The target is the glycine cleavage system H protein from Piscirickettsiaceae.

Target sequence: MEPNPDHLRYAPTHEWVSEDDSELTVGITEFAQDQLGDVVYVSLPQPGAQFAAGDVCMFVESVKSASDIHMPVSGTILAVNTELEDSPELINQDAFGDGWIFKVAPDDDASLESLMDSFGYDASLDE

Starting minibinder: SLEAFLEFAREYLAQAESEEEFAEAFREILRLFKALGFSGEDKPILIRFIQRLFAERFLGGRPHV

In silico complex, binder last:
């Protein structure tokens, strides 16, 4: 099982966030994809849509269930990973890389302070 | 019709020999469903139908239990 990268931030609802310049990239963790099972469909958000931190912004269907994905910080959807339309299994195969889901322009003073580092997230999973 | 498509899906999924093959077939069925122009209102029906088939076959769904 792939370790949780140290350079990412994590939500308690199992979203990861990568900050690159002024844009955030969001996906779900290795733990989340393992719990979800084989992903078959994603309902991607629309570029330009605005969400508050904690809002449900999309959902994922697996072979066995659906799961909501939450906006990790308040902001606007910049882009989505259109590869997931034909290859949703990328979420399972490379959750932290090619399985990225959407990019966010955070609101002016949106804070990543509510998100955990890898050590806090690992502790929250609790063996 | 939706009913005919569900029966096609059942037959197609029966060919899958593993969970991985089932998941890929599921994805193929969804792509075909969209390509054939079925209503988006019917998509949840299709997904729940196939998820039930998966549960019956792989998750302790029982042929007899």
């Amino acid at each position: 099982m792939e370790p949780n990268p140290d350079h990412l931030r994590y939500a308690p609802t199992h979203e990861w966030v990568s900050e690159d310049d002024s844009e955030l990239t969001v996906g779900i963790t290795e733990f989340a994809q393992d719990q979800l099972g084989d992903v078959v469909y994603v309902s991607l958000p629309q570029p330009g849509a605005q969400f508050a931190a904690g809002d449900v912004c999309m959902f994922v269907e697996s072979v066995k269930s659906a799961s909501d994905i939450h906006m990790p910080v308040s902001g606007t959807i910049l882009a989505v990973n259109t590869e997931l339309e034909d290859s949703p299994e990328l979420i399972n195969q490379d959750a932290f890389g090619d399985g990225w889901i959407f990019k966010v322009a955070p609101d002016d003073d949106a804070s990543l302070e509510s998100l955990m580092d890898s050590f806090g997230y690992d502790a929250s999973l609790d063996e | 019709s939706l009913e005919a498509f569900l029966e096609f899906a059942r037959e197609y999924l029966a060919q899958a020999e593993s969970e991985e093959e089932f998941a890929e077939a599921f994805r193929e069925i969804l792509r075909l469903f969209k390509a054939l122009g079925f209503s988006g209102e019917d998509k949840p029906i299709l997904i729940r139908f196939i998820q039930r088939l998966f549960a019956e076959r792989f998750l302790g769904g029982r042929p007899h239990v």

All structures and binding effects described here are computed predictions, not experimental measurements.

The first variant pairs F26S with R27H and is predicted to bind far more weakly than the starting design. Both positions lie in binder helix 2. Phe26 rests against the target's Val40 and Val63, while Arg27 hydrogen bonds to the target's Val39 backbone, lies along Val40, Pro88 and Glu89, and forms a salt bridge with Glu89. The variant yields no reliable bound structure. Serine probably leaves the valines uncovered, and histidine lacks arginine's reach and dependable charge, but their effects can't be separated here. The starting design remains the incumbent, the best so far.

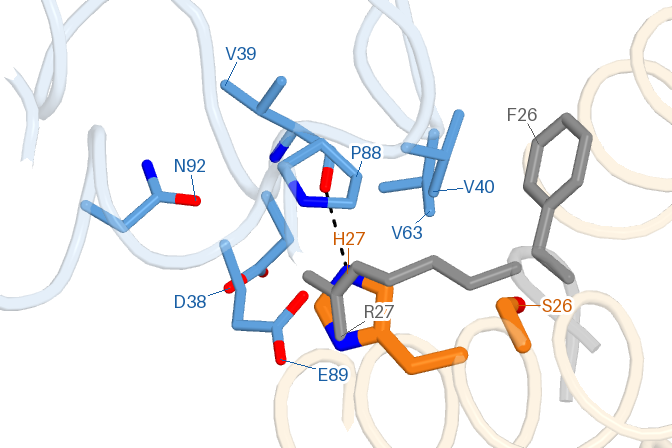
F26S and R27H near target Asp38, Val39, Val40, Val63, Pro88 and Glu89, with old side chains gray, new ones orange and target residues blue. Dashes in these pictures mark polar contacts in a single prediction; the text goes by what most predictions agree on, which may be fewer bonds.

Q51K, in helix 3, is predicted to diminish binding. The binder's Gln51 hydrogen bonds to target Glu61 and the Ser62 backbone and touches Val63 and Lys64. Lysine instead makes a salt bridge with Glu61 and a hydrogen bond to the Ser65 backbone, while binder Ile47 loses contact with Glu61. The charge pair seems a poor trade for glutamine's fit, even with new helix 2 contacts to target Glu85 and Asp86.

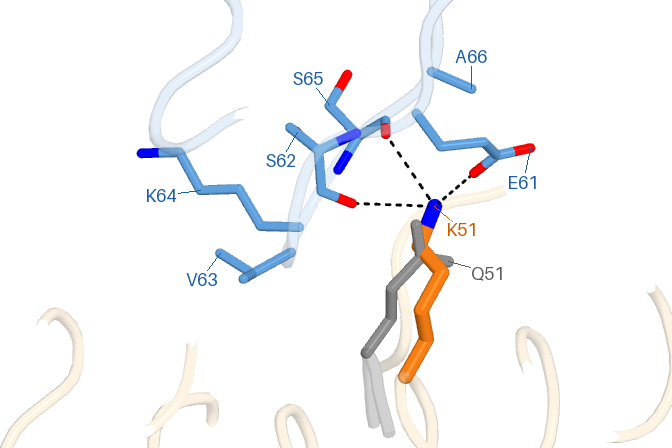
Q51K beside target residues Glu61 through Ala66.

With Q51L, predicted binding is sharply reduced, and the binder can't be placed on the target with confidence. Leucine is close to glutamine in size, but its side chain cannot hydrogen bond. It would probably cover the target's Glu61 and Ser62 backbone without satisfying either.

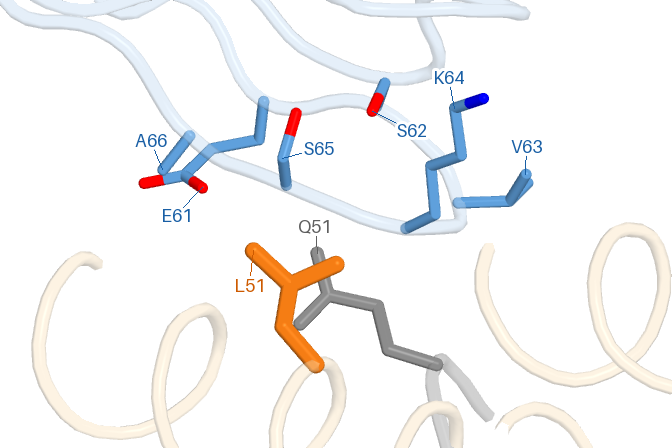
Q51L with the target stretch from Glu61 to Ala66.

H64N leaves predicted binding essentially unchanged. His64, in the binder's C-terminal loop, has no stable partner in the incumbent, and asparagine only grazes target Lys64 and Ser65. The mutation is not kept.

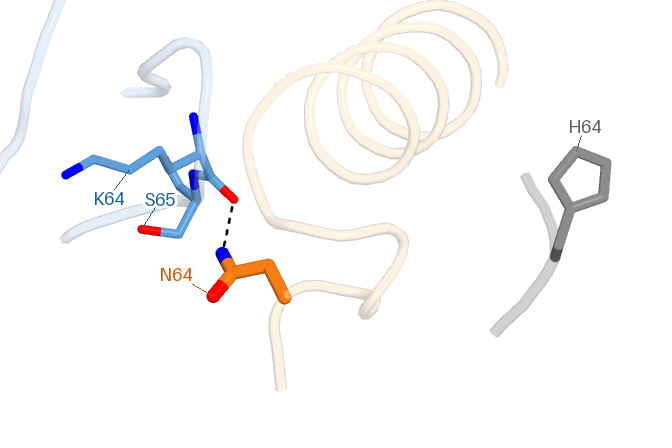
H64N near target Lys64 and Ser65, with the old binder overlaid on the new pose.

L2F, in helix 1, is predicted to boost binding. Neither leucine nor phenylalanine makes lasting contact with the target, so the contacts don't explain the gain. The larger ring might help the binder's own helices pack, though that is a guess. L2F joins the incumbent.

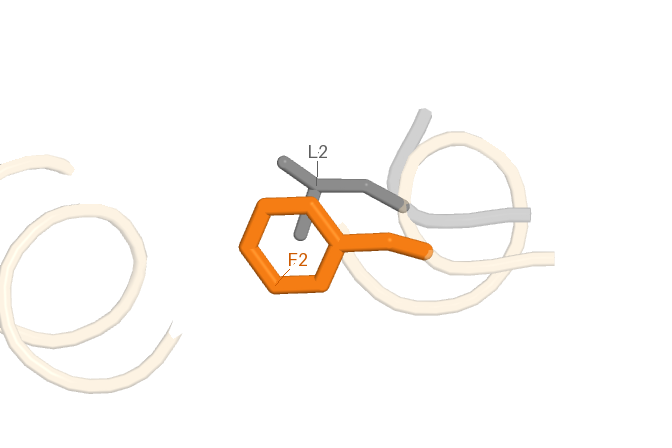
L2F, with no target residue close enough to draw.

Combining Q51K and H64N on this new background has a negative predicted effect. The binder's Lys51 pairs with target Glu61 and hydrogen bonds to the Ser62 and Ser65 backbones, but binder Ile47 and Arg48 both lose Glu61. In the incumbent, binder His64 now hydrogen bonds to the backbone of target Lys64, and asparagine gives that up. The earlier single mutations make Q51K the likelier cause.

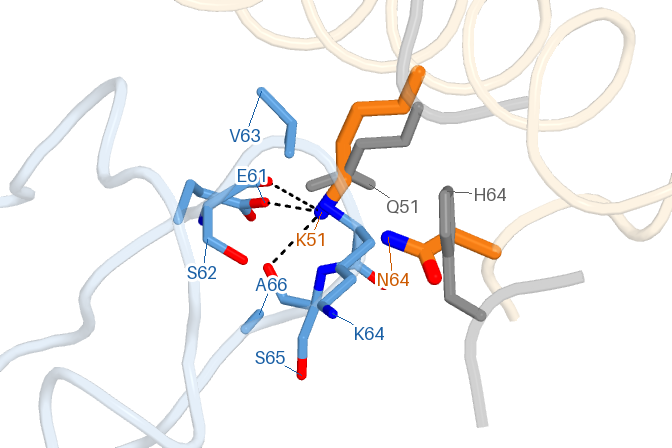
Q51K and H64N alongside target Glu61 through Ala66.

Q51K alone, added to the L2F incumbent, is also predicted to bind more weakly, so the loss doesn't require H64N. Lysine again pairs with target Glu61 while binder Ile47 and Arg48 let go of it, which suggests that it displaces its neighbours. New salt bridges from binder Lys34 to target Glu85 and Asp86 don't make up the difference.

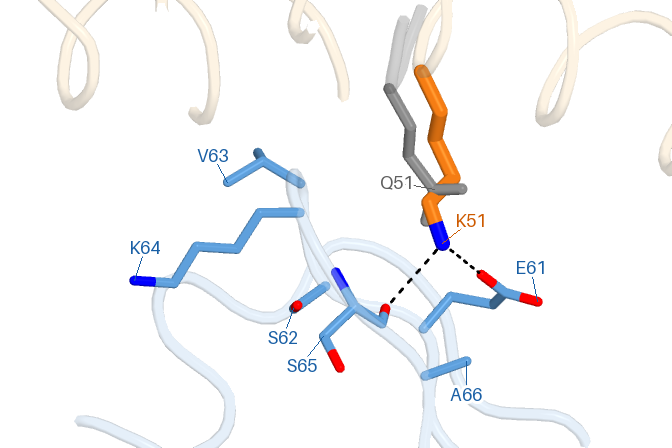
Q51K and target Glu61, Ser62, Val63, Lys64, Ser65 and Ala66.

R48P reduces predicted binding. The binder's Arg48 forms a salt bridge with target Glu61, whereas proline has no steady partner. Proline also lacks the backbone NH that a helix uses for hydrogen bonding, so strain in helix 3 may add to the cost of the missing charge.

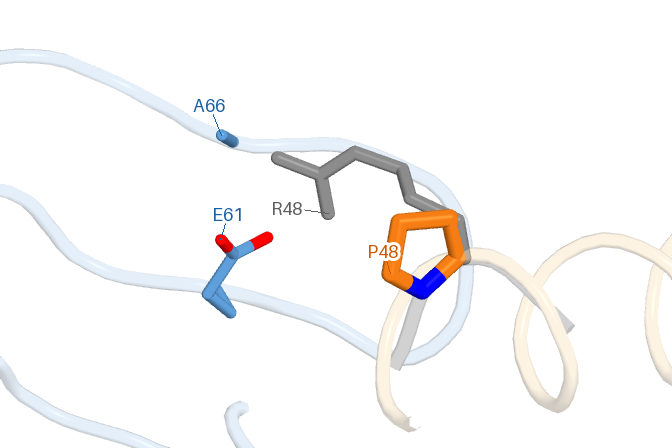
R48P near target Glu61 and Ala66.

For H64P, the predicted effect is neutral. The binder's histidine hydrogen bond to the target's Lys64 backbone gives way to a faint contact, and binder Gln51 stops leaning on Lys64. Proline appears easier to accommodate in this loop than in helix 3, and the lost hydrogen bond seems to matter little. The incumbent keeps His64.

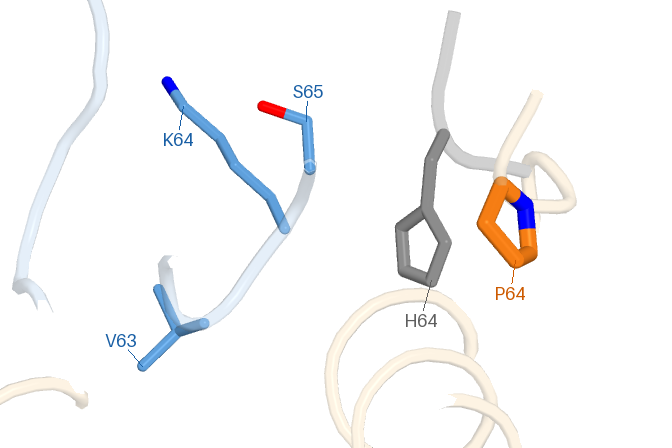
H64P next to target Val63, Lys64 and Ser65.

The E20K variant is predicted to bind more tightly. Glu20, in binder helix 2, has no stable target contact, but lysine lies against the target's Asp38 and forms a salt bridge with it. Reversing the charge plausibly turns an unhelpful neighbour of this acidic loop residue into a partner. Unlike lysine at position 51, it costs no existing contact. The incumbent now carries L2F and E20K.

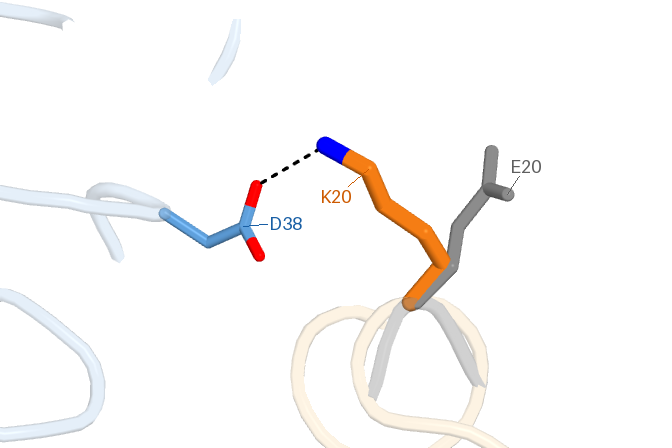
E20K with target Asp38.

Predicted binding is about the same with F54Y. Either ring at this helix 3 position sits against target Val63 and Lys64. The added hydroxyl finds no new partner, suggesting that the ring does the work, and Phe54 stays.

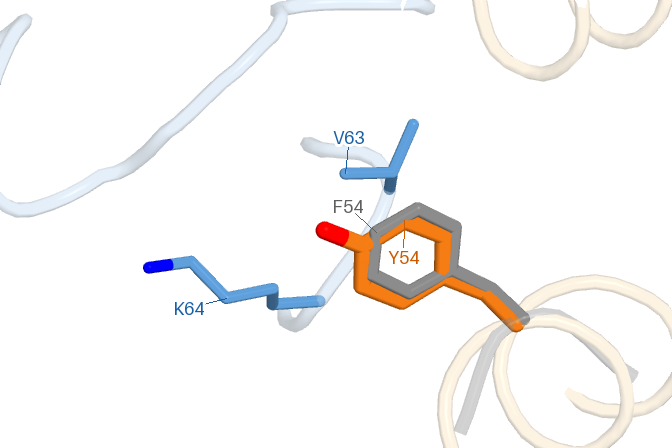
F54Y beside target Val63 and Lys64.

R27M is predicted to diminish binding greatly. Methionine preserves the contact with target Val40 and Pro88 but loses the hydrogen bond to the Val39 backbone and all contact with Glu89, including the salt bridge. Binder Ile47 also comes away from target Tyr41. A long nonpolar chain apparently can't replace arginine, whose charged tip may hold helix 2 in position.

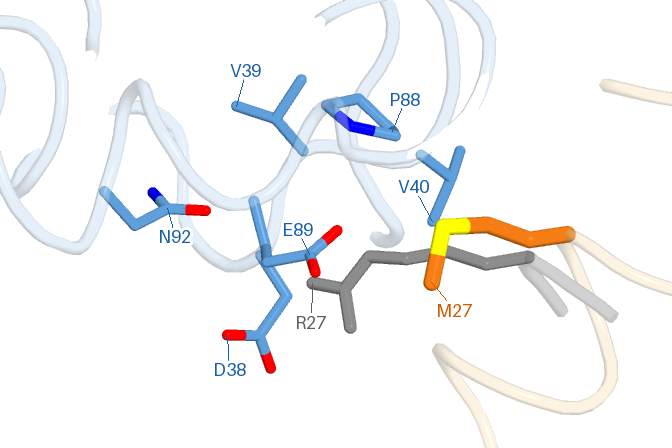
R27M among target Asp38, Val39, Val40, Pro88, Glu89 and Asn92.

F49H, in helix 3, makes no appreciable difference to predicted binding. Neither side chain engages the target. Binder Leu59 regains a contact with target Lys64 that it has in the starting design, but with no evident benefit, and the mutation is dropped.

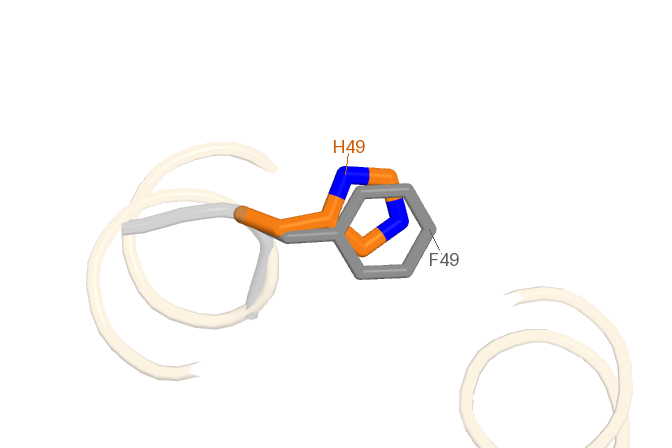
F49H, with no target residue near enough to show.

The predicted effect of A23F is strongly negative. Ala23, in binder helix 2, tucks against target Asp38, and with phenylalanine there is no trustworthy model of the complex. The likely reason is crowding, since a gap suited to a methyl group may have no room for an aromatic ring.

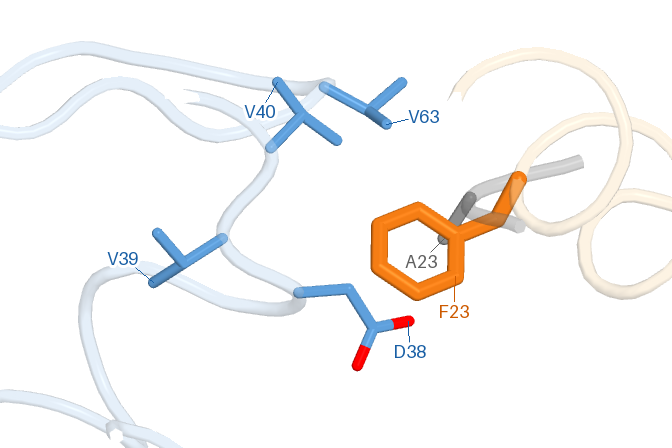
A23F near target Asp38, Val39, Val40 and Val63.

A25R together with Q51K is predicted to diminish binding. Position 25, in binder helix 2, makes no steady target contact as either residue. Binder Lys51 again engages target Glu61 and the Ser65 backbone, and binder Arg48 loses its salt bridge. This resembles Q51K alone, although the separate effect of A25R is unknown.

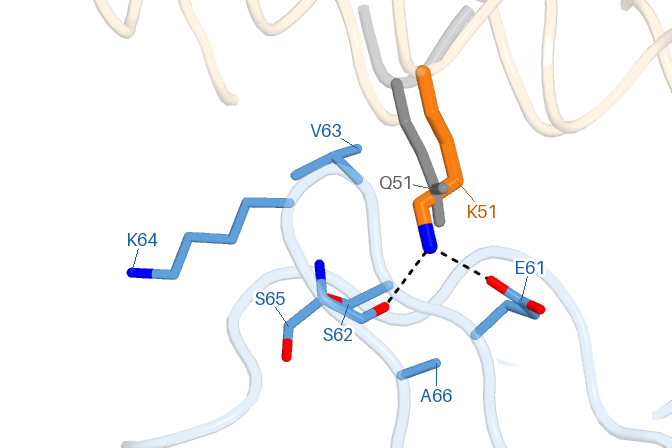
Q51K with target residues Glu61 to Ala66.

With Q51N, the design is predicted to bind much more weakly. Asparagine retains the amide on a chain one carbon shorter. It hydrogen bonds to the target's Ser62 and Val63 backbones but no longer reaches Glu61 or rests on Lys64. Both asparagine and leucine fare worse than lysine, which suggests that a polar link to Glu61 matters and that glutamine supplies it with the least disturbance.

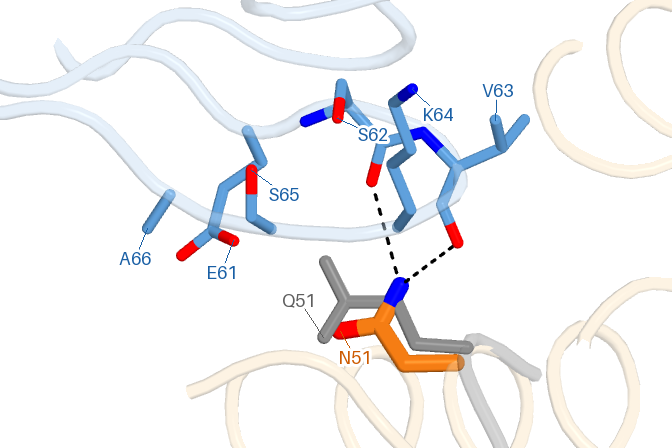
Q51N alongside the target's Glu61 to Ala66 segment.

E41A plus H64N leaves predicted binding roughly unchanged. Position 41, in binder helix 3, has no lasting target contact before or after. Binder Asn64 settles against target Lys64, where His64 has no stable contact in this incumbent, but the tail again seems to count for little. Neither mutation is carried forward.

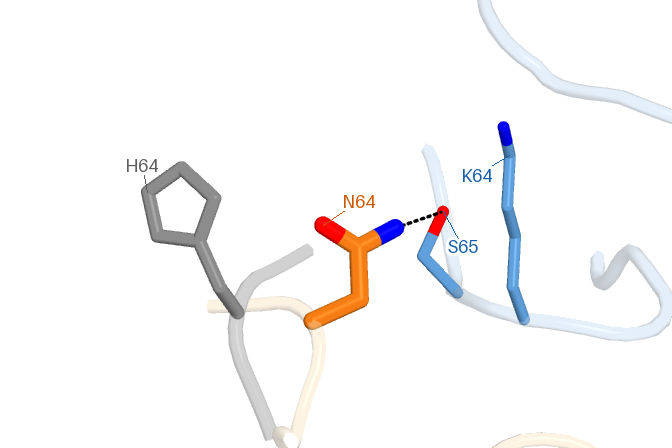
H64N beside target Lys64 and Ser65.

F8W with K43R improves predicted binding. Position 8, in binder helix 1, stays off the target with either ring. In helix 3, Arg43 hydrogen bonds to and lies against target Tyr41, just as lysine does, while binder Lys20 loses its close packing with target Asp38 but keeps the salt bridge. These contacts don't account for the gain. Arginine's flat guanidinium group may suit the tyrosine ring, or tryptophan may firm up the binder's fold, but neither mutation is tested alone. Both enter the incumbent.

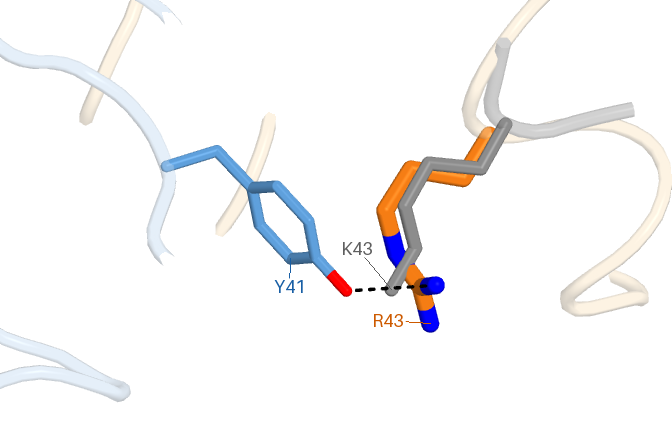
K43R with target Tyr41.

F54Y on this background has a neutral predicted effect. Tyrosine covers target Val63 and Lys64 as phenylalanine does, so the hydroxyl again appears to add nothing, and Phe54 is retained.

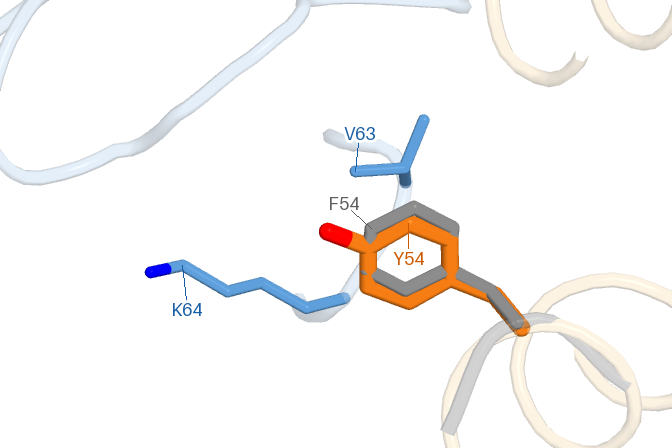
F54Y next to target Val63 and Lys64.

The best design overall carries L2F, F8W, E20K and K43R. It is predicted to bind far more tightly than the starting design, and its interface is modelled with confidence.

Final sequence: SFEAFLEWAREYLAQAESEKEFAEAFREILRLFKALGFSGEDRPILIRFIQRLFAERFLGGRPHV

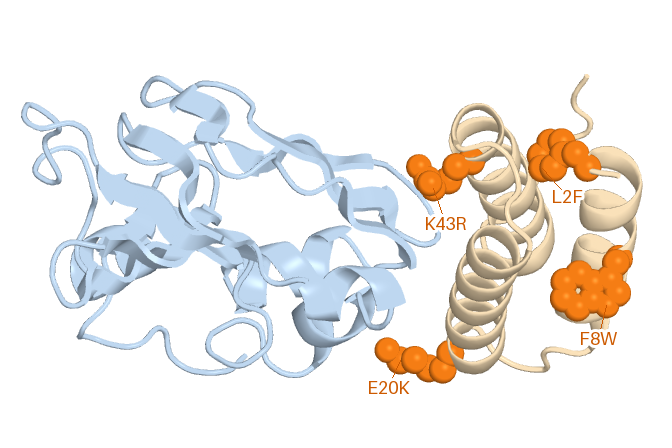
The final complex, with the target pale blue, the binder pale orange and the side chains that differ from the start as orange spheres.

For this target, the predictions favor a binder that covers Val40 and Val63 with nonpolar side chains and meets the surrounding acidic residues with positive ones. On binder helix 2, that means Phe26 and Leu30 for the nonpolar patch, a small residue at 23, lysine at 20 for target Asp38, and especially arginine at 27 for the target's Val39 backbone and Glu89. Binder Arg31 and Lys34 meet the target's Glu85 and Asp86 region in the final model, though they, like Leu30, are never mutated.

On helix 3, the predictions favor glutamine at 51 for target Glu61 and the Ser62 backbone, and either phenylalanine or tyrosine at 54 for target Val63 and Lys64. Binder Arg43 and Ile47 cover target Tyr41, with the support for Arg43 coming only in combination with Trp8. Away from the interface, phenylalanine is favored at binder position 2, while the changes tried at 41, 49 and 64 matter little.

The changes to avoid, by these predictions, are bulk at binder position 23, loss of arginine's charged tip at 27, and a shorter, nonpolar or positively charged replacement for Gln51. Proline at 48 is also disfavored, even though the Arg48 salt bridge is absent from the final model. A new salt bridge looks most useful where it leaves the existing contacts in place.